Side-chain changes in a minibinder against a bacterial SCP2 domain-containing protein

The starting design is a helical minibinder of 75 residues, modelled with its first and third helices lying against the strands and neighbouring helices of a bacterial SCP2 domain-containing protein. All structures and binding effects here are computed rather than measured.

Target sequence: MNKDDLAAKLKEMYPEITQHDLSLELEFKADKDYWVVKLSKGDHLMHTLLDQKDATACIEGTQCVYLGVQIGQFVKNFEYYA

Starting binder: RSRSADVAINGINMVVHGATAERVAEVFRAAGVDLRELRRDARFMVDEFVDAGVLSPAQERRARRIFREAFRILQ

Predicted complex (target, then binder):
Amino acid sequence: MNKDDLAAKLKEMYPEITQHDLSLELEFKADKDYWVVKLSKGDHLMHTLLDQKDATACIEGTQCVYLGVQIGQFVKNFEYYA
Amino acid sequence: RSRSADVAINGINMVVHGATAERVAEVFRAAGVDLRELRRDARFMVDEFVDAGVLSPAQERRARRIFREAFRILQ
Repeated sequence: MNKDDLAAKLKEMYPEITQHDLSLELEFKADKDYWVVKLSKGDHLMHTLLDQKDATACIEGTQCVYLGVQIGQFVKNFEYYA
Repeated sequence: RSRSADVAINGINMVVHGATAERVAEVFRAAGVDLRELRRDARFMVDEFVDAGVLSPAQERRARRIFREAFRILQ
């Protein structure tokens, strides 16, 4: 799984990303076996870590609730801190 | 990854956007996770964010300070 495949899948699974005009950036840390996930809009940004196992489970449709909570919290934080 | 790690990550992102220790403590209490595990995971996740290069030194200092105070409030 490469960066472009993961990004496309995340946007497919979490339409909130495009619905709220969030920018999504991904960086794989091979020595740590996880992805640094950055969502941003204007001056607001959020980082989270997604290990390769959880990324695989999310893409396979079995375990995506974790990332959805993080995205939902980020969107709520826009409203709270805006 | 554990629920407490997810709560800790949310806490870091809140601190980056200016959350107070009282606000972080409120969110941590509402999460309903074991506070000893959350304290351990909070320290671990700040370390991981630093190693990943996503926190500035000022953000790192603020996150550690706010978390220390938040756990003092929760005690």

Along binder helix 1, Asn13 and His17 hydrogen bond to the backbone of target His47 and Leu45, respectively, while Ile9 rests on target Thr48 and Asn10 on target Gln73. From helix 3, Phe49 covers target His47 and Leu49, and binder Asp51 forms a salt bridge with target Lys32. Two binder loop residues also take part: Val54 leans on target His47, and Arg1 reaches target Tyr66 and the backbone of target Leu49. Every mutation below is in the binder, and target residues are always labelled as such.

Introduced into the starting design, Met14→His produces no net change in predicted binding. The methionine, on helix 1, only grazes target Asn77 and Tyr81, whereas the histidine ring lies against both and hydrogen bonds to them. Those bonds may simply replace ones the same groups would make with water. The start remains the best design so far.

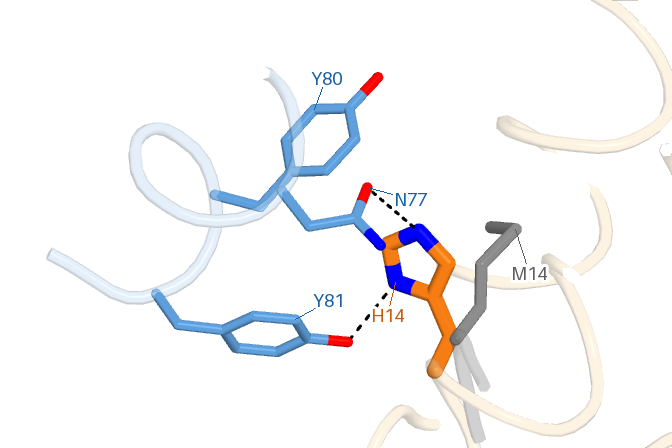
Met14→His beside target Asn77, Tyr80 and Tyr81, with the old side chain in gray, the new one in orange and target residues in blue. Throughout, dashed lines are the polar contacts of just the one model drawn; some don't hold up in repeat predictions, and the text doesn't count them.

For Ala52→Glu, computed binding is about steady. Alanine on helix 3 hardly reaches target Lys29, Tyr34 and Val36. Glutamate contacts all three, forms salt bridges with target Lys29 and Lys32, and hydrogen bonds to target Tyr34. The charges match, but the cost of desolvating and ordering a flexible side chain may cancel the benefit. The mutation is not kept.

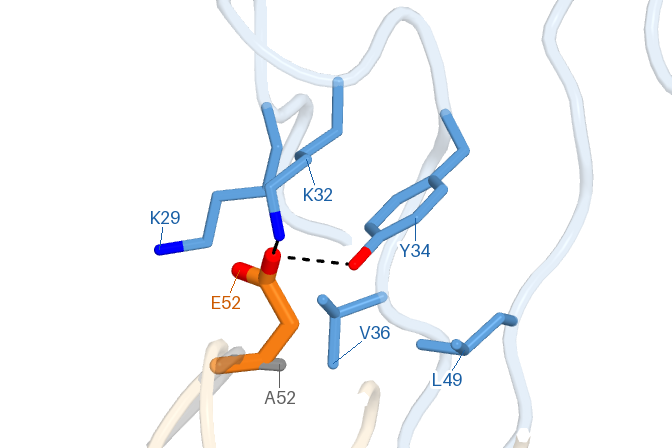
Ala52→Glu among target Lys29, Lys32, Tyr34 and Val36.

Per the model, Val54→Thr probably lowers affinity. Valine sits against target His47, and the threonine variant cannot be placed reliably, so there are no new contacts to compare. Threonine has nearly the same shape, with a hydroxyl in place of a methyl, which suggests that polarity is the problem. Valine stays.

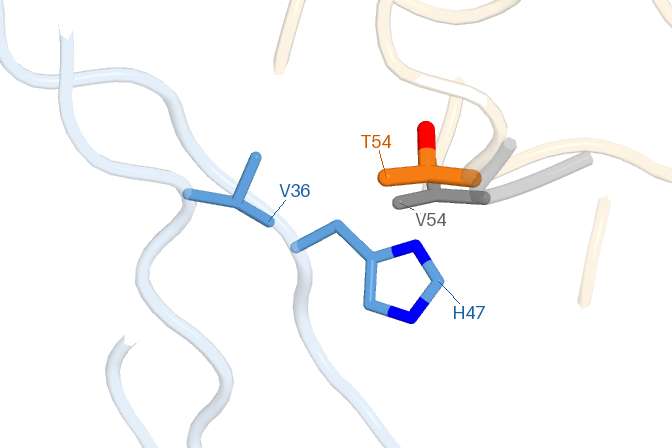
Val54→Thr next to target Val36 and His47.

The next design carries Ala19→Tyr, and the predicted outcome is essentially no change. This loop alanine only brushes target Tyr81, and the much larger tyrosine only brushes target Asn77. The position seems too peripheral for an aromatic ring to bury much surface, and the mutation is dropped.

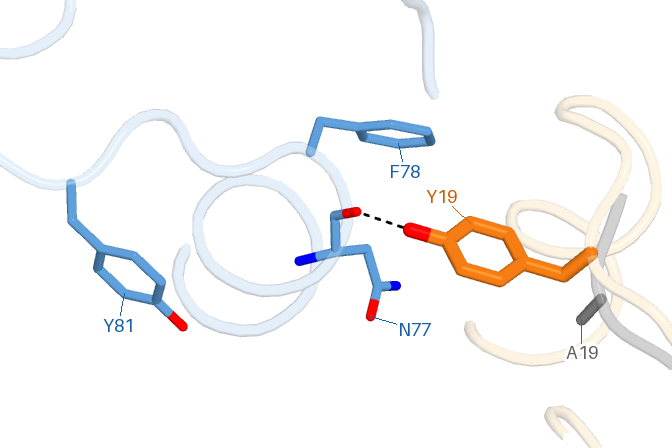
Ala19→Tyr near target Asn77, Phe78 and Tyr81.

The expected effect of Val54→Leu on affinity is about nil. Leucine keeps valine's contact with target His47 and extends to target Val36. A longer nonpolar side chain appears to fit, but the added contact brings no clear advantage in this design, so the start is still the best design so far.

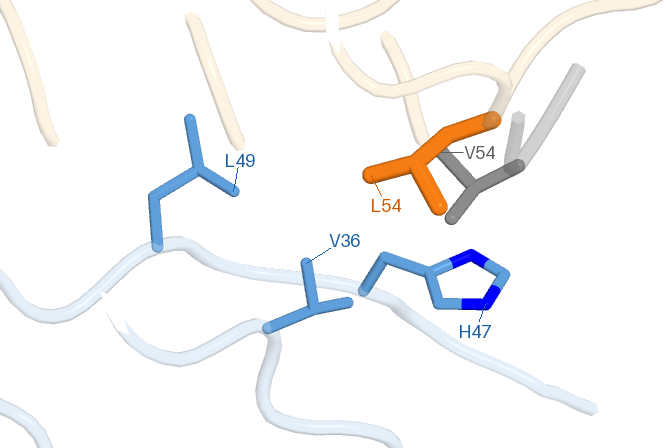
Val54→Leu with target Val36, His47 and Leu49.

Together, Asp6→Tyr, Met14→His and Ala52→Asp make predicted binding much stronger. On helix 1, Asp6 scarcely meets target Tyr66 and Gln70, while tyrosine lies against both and hydrogen bonds to the backbone of target Leu49. Arg1 gives up its own bond to that backbone and pairs with target Asp51. His14 makes only glancing contact with target Asn77.

On helix 3, Asp52 fills out alanine's faint contacts with target Lys29, Tyr34 and Val36, adding a salt bridge to target Lys32 and a hydrogen bond to target Tyr34. Binder Glu48 engages that lysine too. Since His14 alone and a different acid at 52 are each neutral, Tyr6 is a tempting explanation, but nothing isolates it. All three mutations carry forward in the new best design so far.

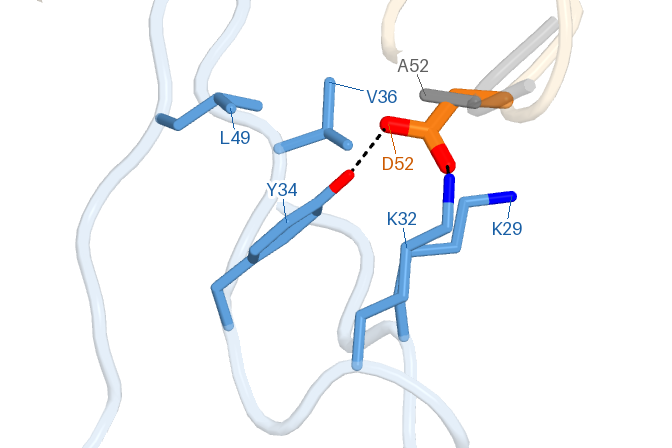
Ala52→Asp among target Lys29, Lys32, Tyr34 and Val36.

Introduced into the best design so far, Asn10→Glu produces a gain in predicted binding. Asparagine touches and hydrogen bonds to target Gln73, whereas glutamate hardly touches it, so the local contacts do not explain the gain. Elsewhere, Arg1 and Tyr6 settle against target Leu49, and Phe49 shifts from that residue to target Thr48, hinting at a small adjustment of the whole pose. Glu10 is kept.

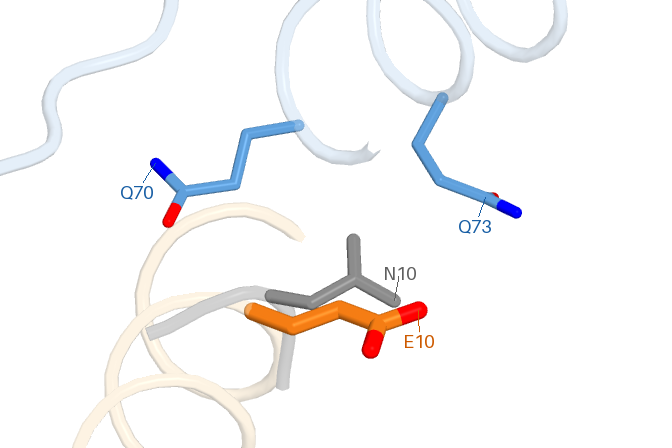
Asn10→Glu near target Gln70 and Gln73.

For Val54→Ser, modelled binding is far lower. Serine still touches target His47 and even adds a hydrogen bond to it, while Tyr6 loses its hold on target Leu49. As with threonine, a hydroxyl seems a poor substitute for nonpolar surface here, even when it finds a partner. The mutation is discarded.

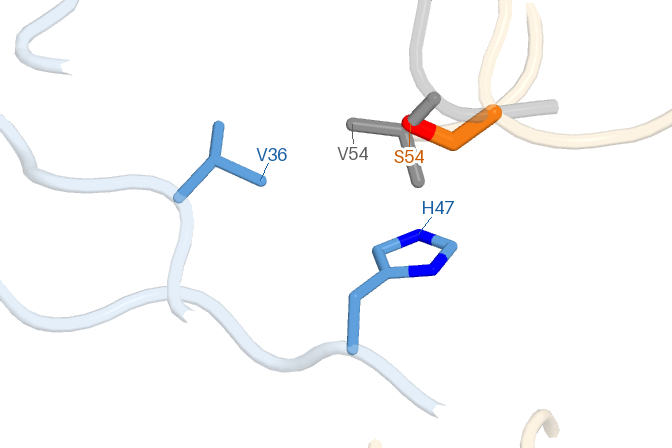
Val54→Ser next to target Val36 and His47.

Per the model, Val54→Leu, now tried on the updated binder, probably boosts affinity. Leucine again spans target Val36 and His47, where valine reaches only the histidine. This time Glu10 also gains a hydrogen bond to target Asn77 and His14 meets target Tyr81, although Tyr6 loses some packing. The same mutation is neutral in the starting design, so its value apparently depends on how the rest of the binder sits. This becomes the best design so far.

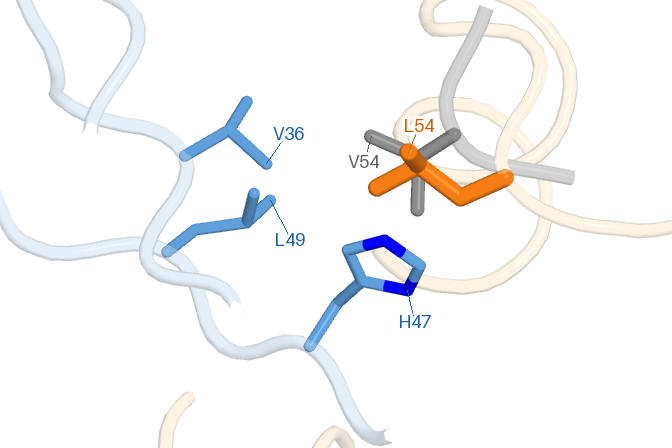
Val54→Leu beside target Val36, His47 and Leu49.

Three changes are made together: Tyr6→Asp, Glu48→Met and Asp51→Leu. The predicted outcome is a steep decline, and the model finds no dependable placement for the binder. Beforehand, Tyr6 hydrogen bonds to target Asp54 and Gln70, Glu48 engages target Lys32 and Tyr34, and binder Asp51 only skims that lysine. An aspartate at 6 could be repelled by target Asp54, and methionine cannot form a salt bridge, but the blame cannot be divided. None is kept.

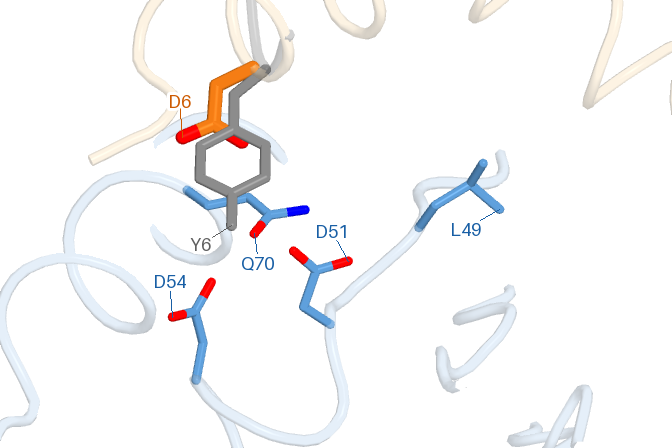
Tyr6→Asp, laid onto the earlier design's pose, with target Leu49, Asp51, Asp54 and Gln70.

The computed effect of Glu10→Val on affinity is strongly detrimental. Glutamate lies against target Asn77 and hydrogen bonds to it, while valine rests on target Gln73 instead, and nearby His14 loses its contacts with target Tyr81. With asparagine also ranking below glutamate, this position seems to prefer a long, polar side chain, perhaps specifically an acid, facing the target's amides. Glu10 stays.

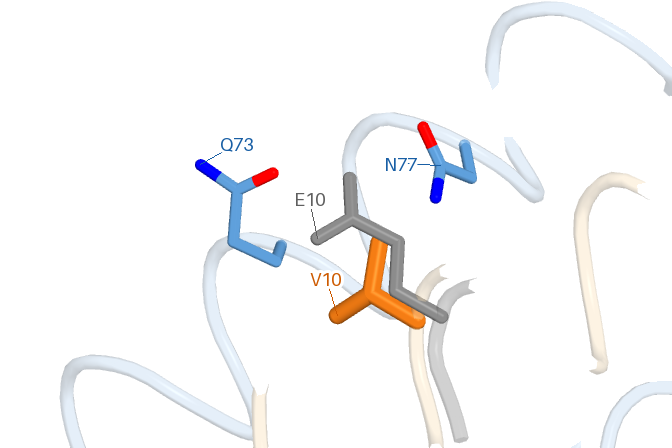
Glu10→Val with target Gln73 and Asn77.

Arg1→His makes predicted binding weaker. The residue's backbone still hydrogen bonds to target Asp51 and Asp54, and the ring picks up target Tyr34, but the salt bridge to target Asp51 disappears, as does the bond from Glu10 to target Asn77. Histidine is mostly uncharged at neutral pH, so it probably suits this acidic patch less well. Arginine is retained.

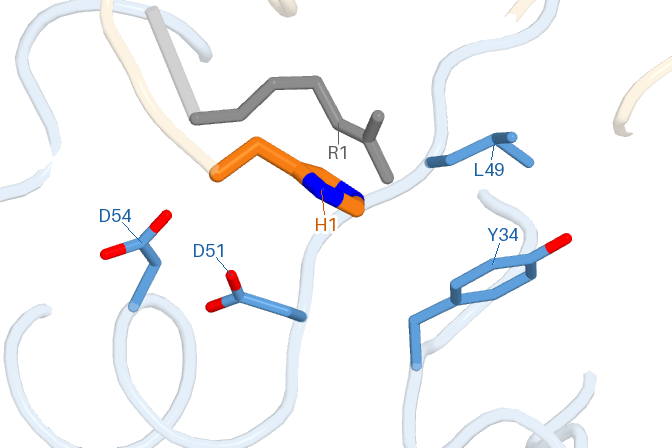
Arg1→His near target Tyr34, Leu49, Asp51 and Asp54.

Introduced into the best design so far, Glu10→Asn, His17→Pro and Ile66→Thr produce a large loss in predicted binding, with no trustworthy pose to inspect. Before the change, Glu10 bonds to target Asn77, and His17 bonds to target His44 and touches target Tyr81. Ile66, on helix 4, has no consistent target contact. Proline removes the histidine ring and may distort helix 1, and Asn10 reverses an earlier gain, though the separate effects are unknown. The set is rejected.

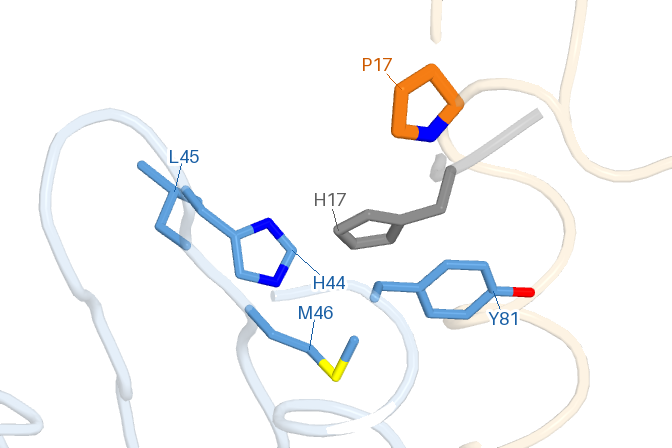
His17→Pro, laid onto the earlier design's pose, with target His44, Leu45, Met46 and Tyr81.

For Leu54→Lys, binding is predicted to be much lower. Lysine keeps the contact with target His47 but loses target Val36, and Asp52 switches its salt bridge from target Lys32 to target Lys29. A charged group is probably unwelcome where leucine offers only hydrocarbon, which agrees with the serine and threonine results. Leucine stays.

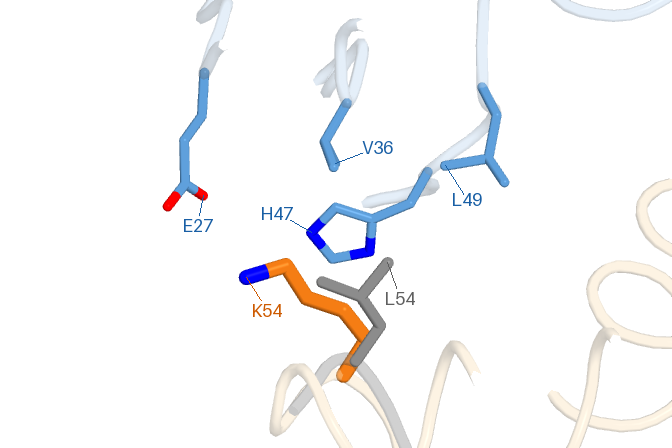
Leu54→Lys among target Glu27, Val36, His47 and Leu49.

Per the model, combining Arg1→Met, Tyr6→Asn and Asp52→Ala probably lowers affinity a great deal. Met1 keeps the backbone hydrogen bonds but has no charge to offer target Asp51. Asn6 touches target Tyr66 instead of bonding to target Asp54 and Gln70, and Ala52 gives up the salt bridge to target Lys32 and the hydrogen bond to target Tyr34. Several polar anchors go at once, so no single loss can be held responsible. These mutations are not carried forward.

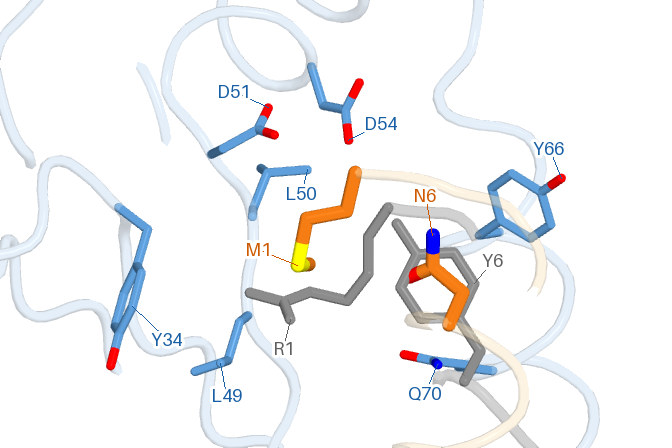
Arg1→Met and Tyr6→Asn with target Leu49, Asp51, Asp54, Tyr66 and Gln70.

Another design combines His17→Leu, Glu48→Ile and Leu54→Tyr, and the computed outcome is a sharp decline. Leu17 lies on target Asn77 and Tyr81 but lacks histidine's bond to target His44. Ile48 only skims target Tyr34 and Leu49, with no salt bridge to target Lys32. Tyr54 keeps leucine's partners and adds a hydrogen bond to target Glu27. The lost polar contacts may outweigh that addition, or the larger ring may itself be a poor fit. The set is dropped.

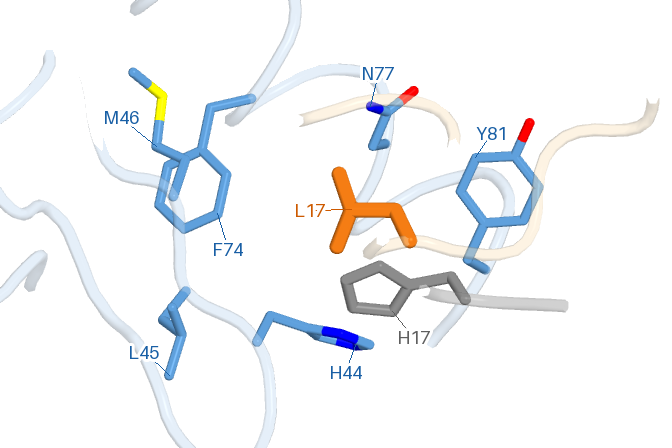
His17→Leu near target His44, Leu45, Asn77 and Tyr81.

The best design overall carries Asp6→Tyr, Asn10→Glu, Met14→His, Ala52→Asp and Val54→Leu. It is predicted to bind far better than the start, and its interface is modelled with confidence.

Final binder: RSRSAYVAIEGINHVVHGATAERVAEVFRAAGVDLRELRRDARFMVDEFVDDGLLSPAQERRARRIFREAFRILQ

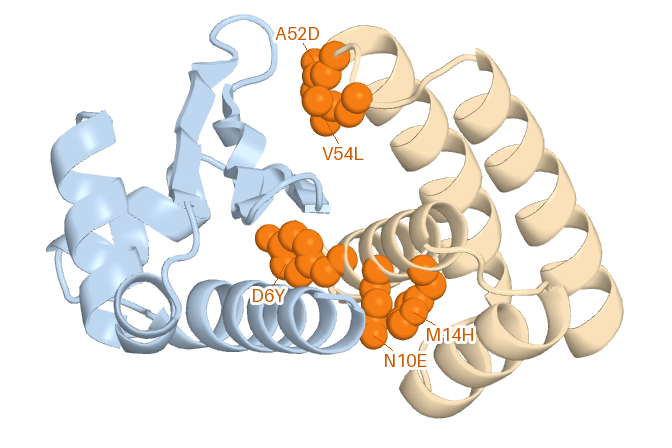
The whole final complex, with the target in pale blue, the binder in pale orange and side chains that differ from the start as orange spheres.

For this target, the predictions favor a nonpolar centre with polar contacts around it. In the centre, Ile9, Phe49 and Leu54 cover target Val36, His47, Thr48 and Leu49, while Asn13 bonds to the strand backbone. Of these binder positions only 54 is varied, and it favors an aliphatic side chain, with leucine matching or beating valine.

Around that centre, single mutations support arginine at 1 for target Asp51 and glutamate at 10 for target Asn77. Combined mutations suggest, less directly, tyrosine at 6 for target Asp54 and Gln70, histidine at 17 for target His44, and acids at 48 and 52 for target Lys32 and Tyr34. His14 reaches target Tyr81 but shows no benefit alone.

The predictions argue against small polar residues or lysine at 54, valine at 10, and removing the charges that pair with the target, and proline in helix 1 looks risky. An added hydrogen bond or salt bridge does not by itself mean better predicted binding, and a neutral mutation can be worth retesting once the rest of the interface has changed.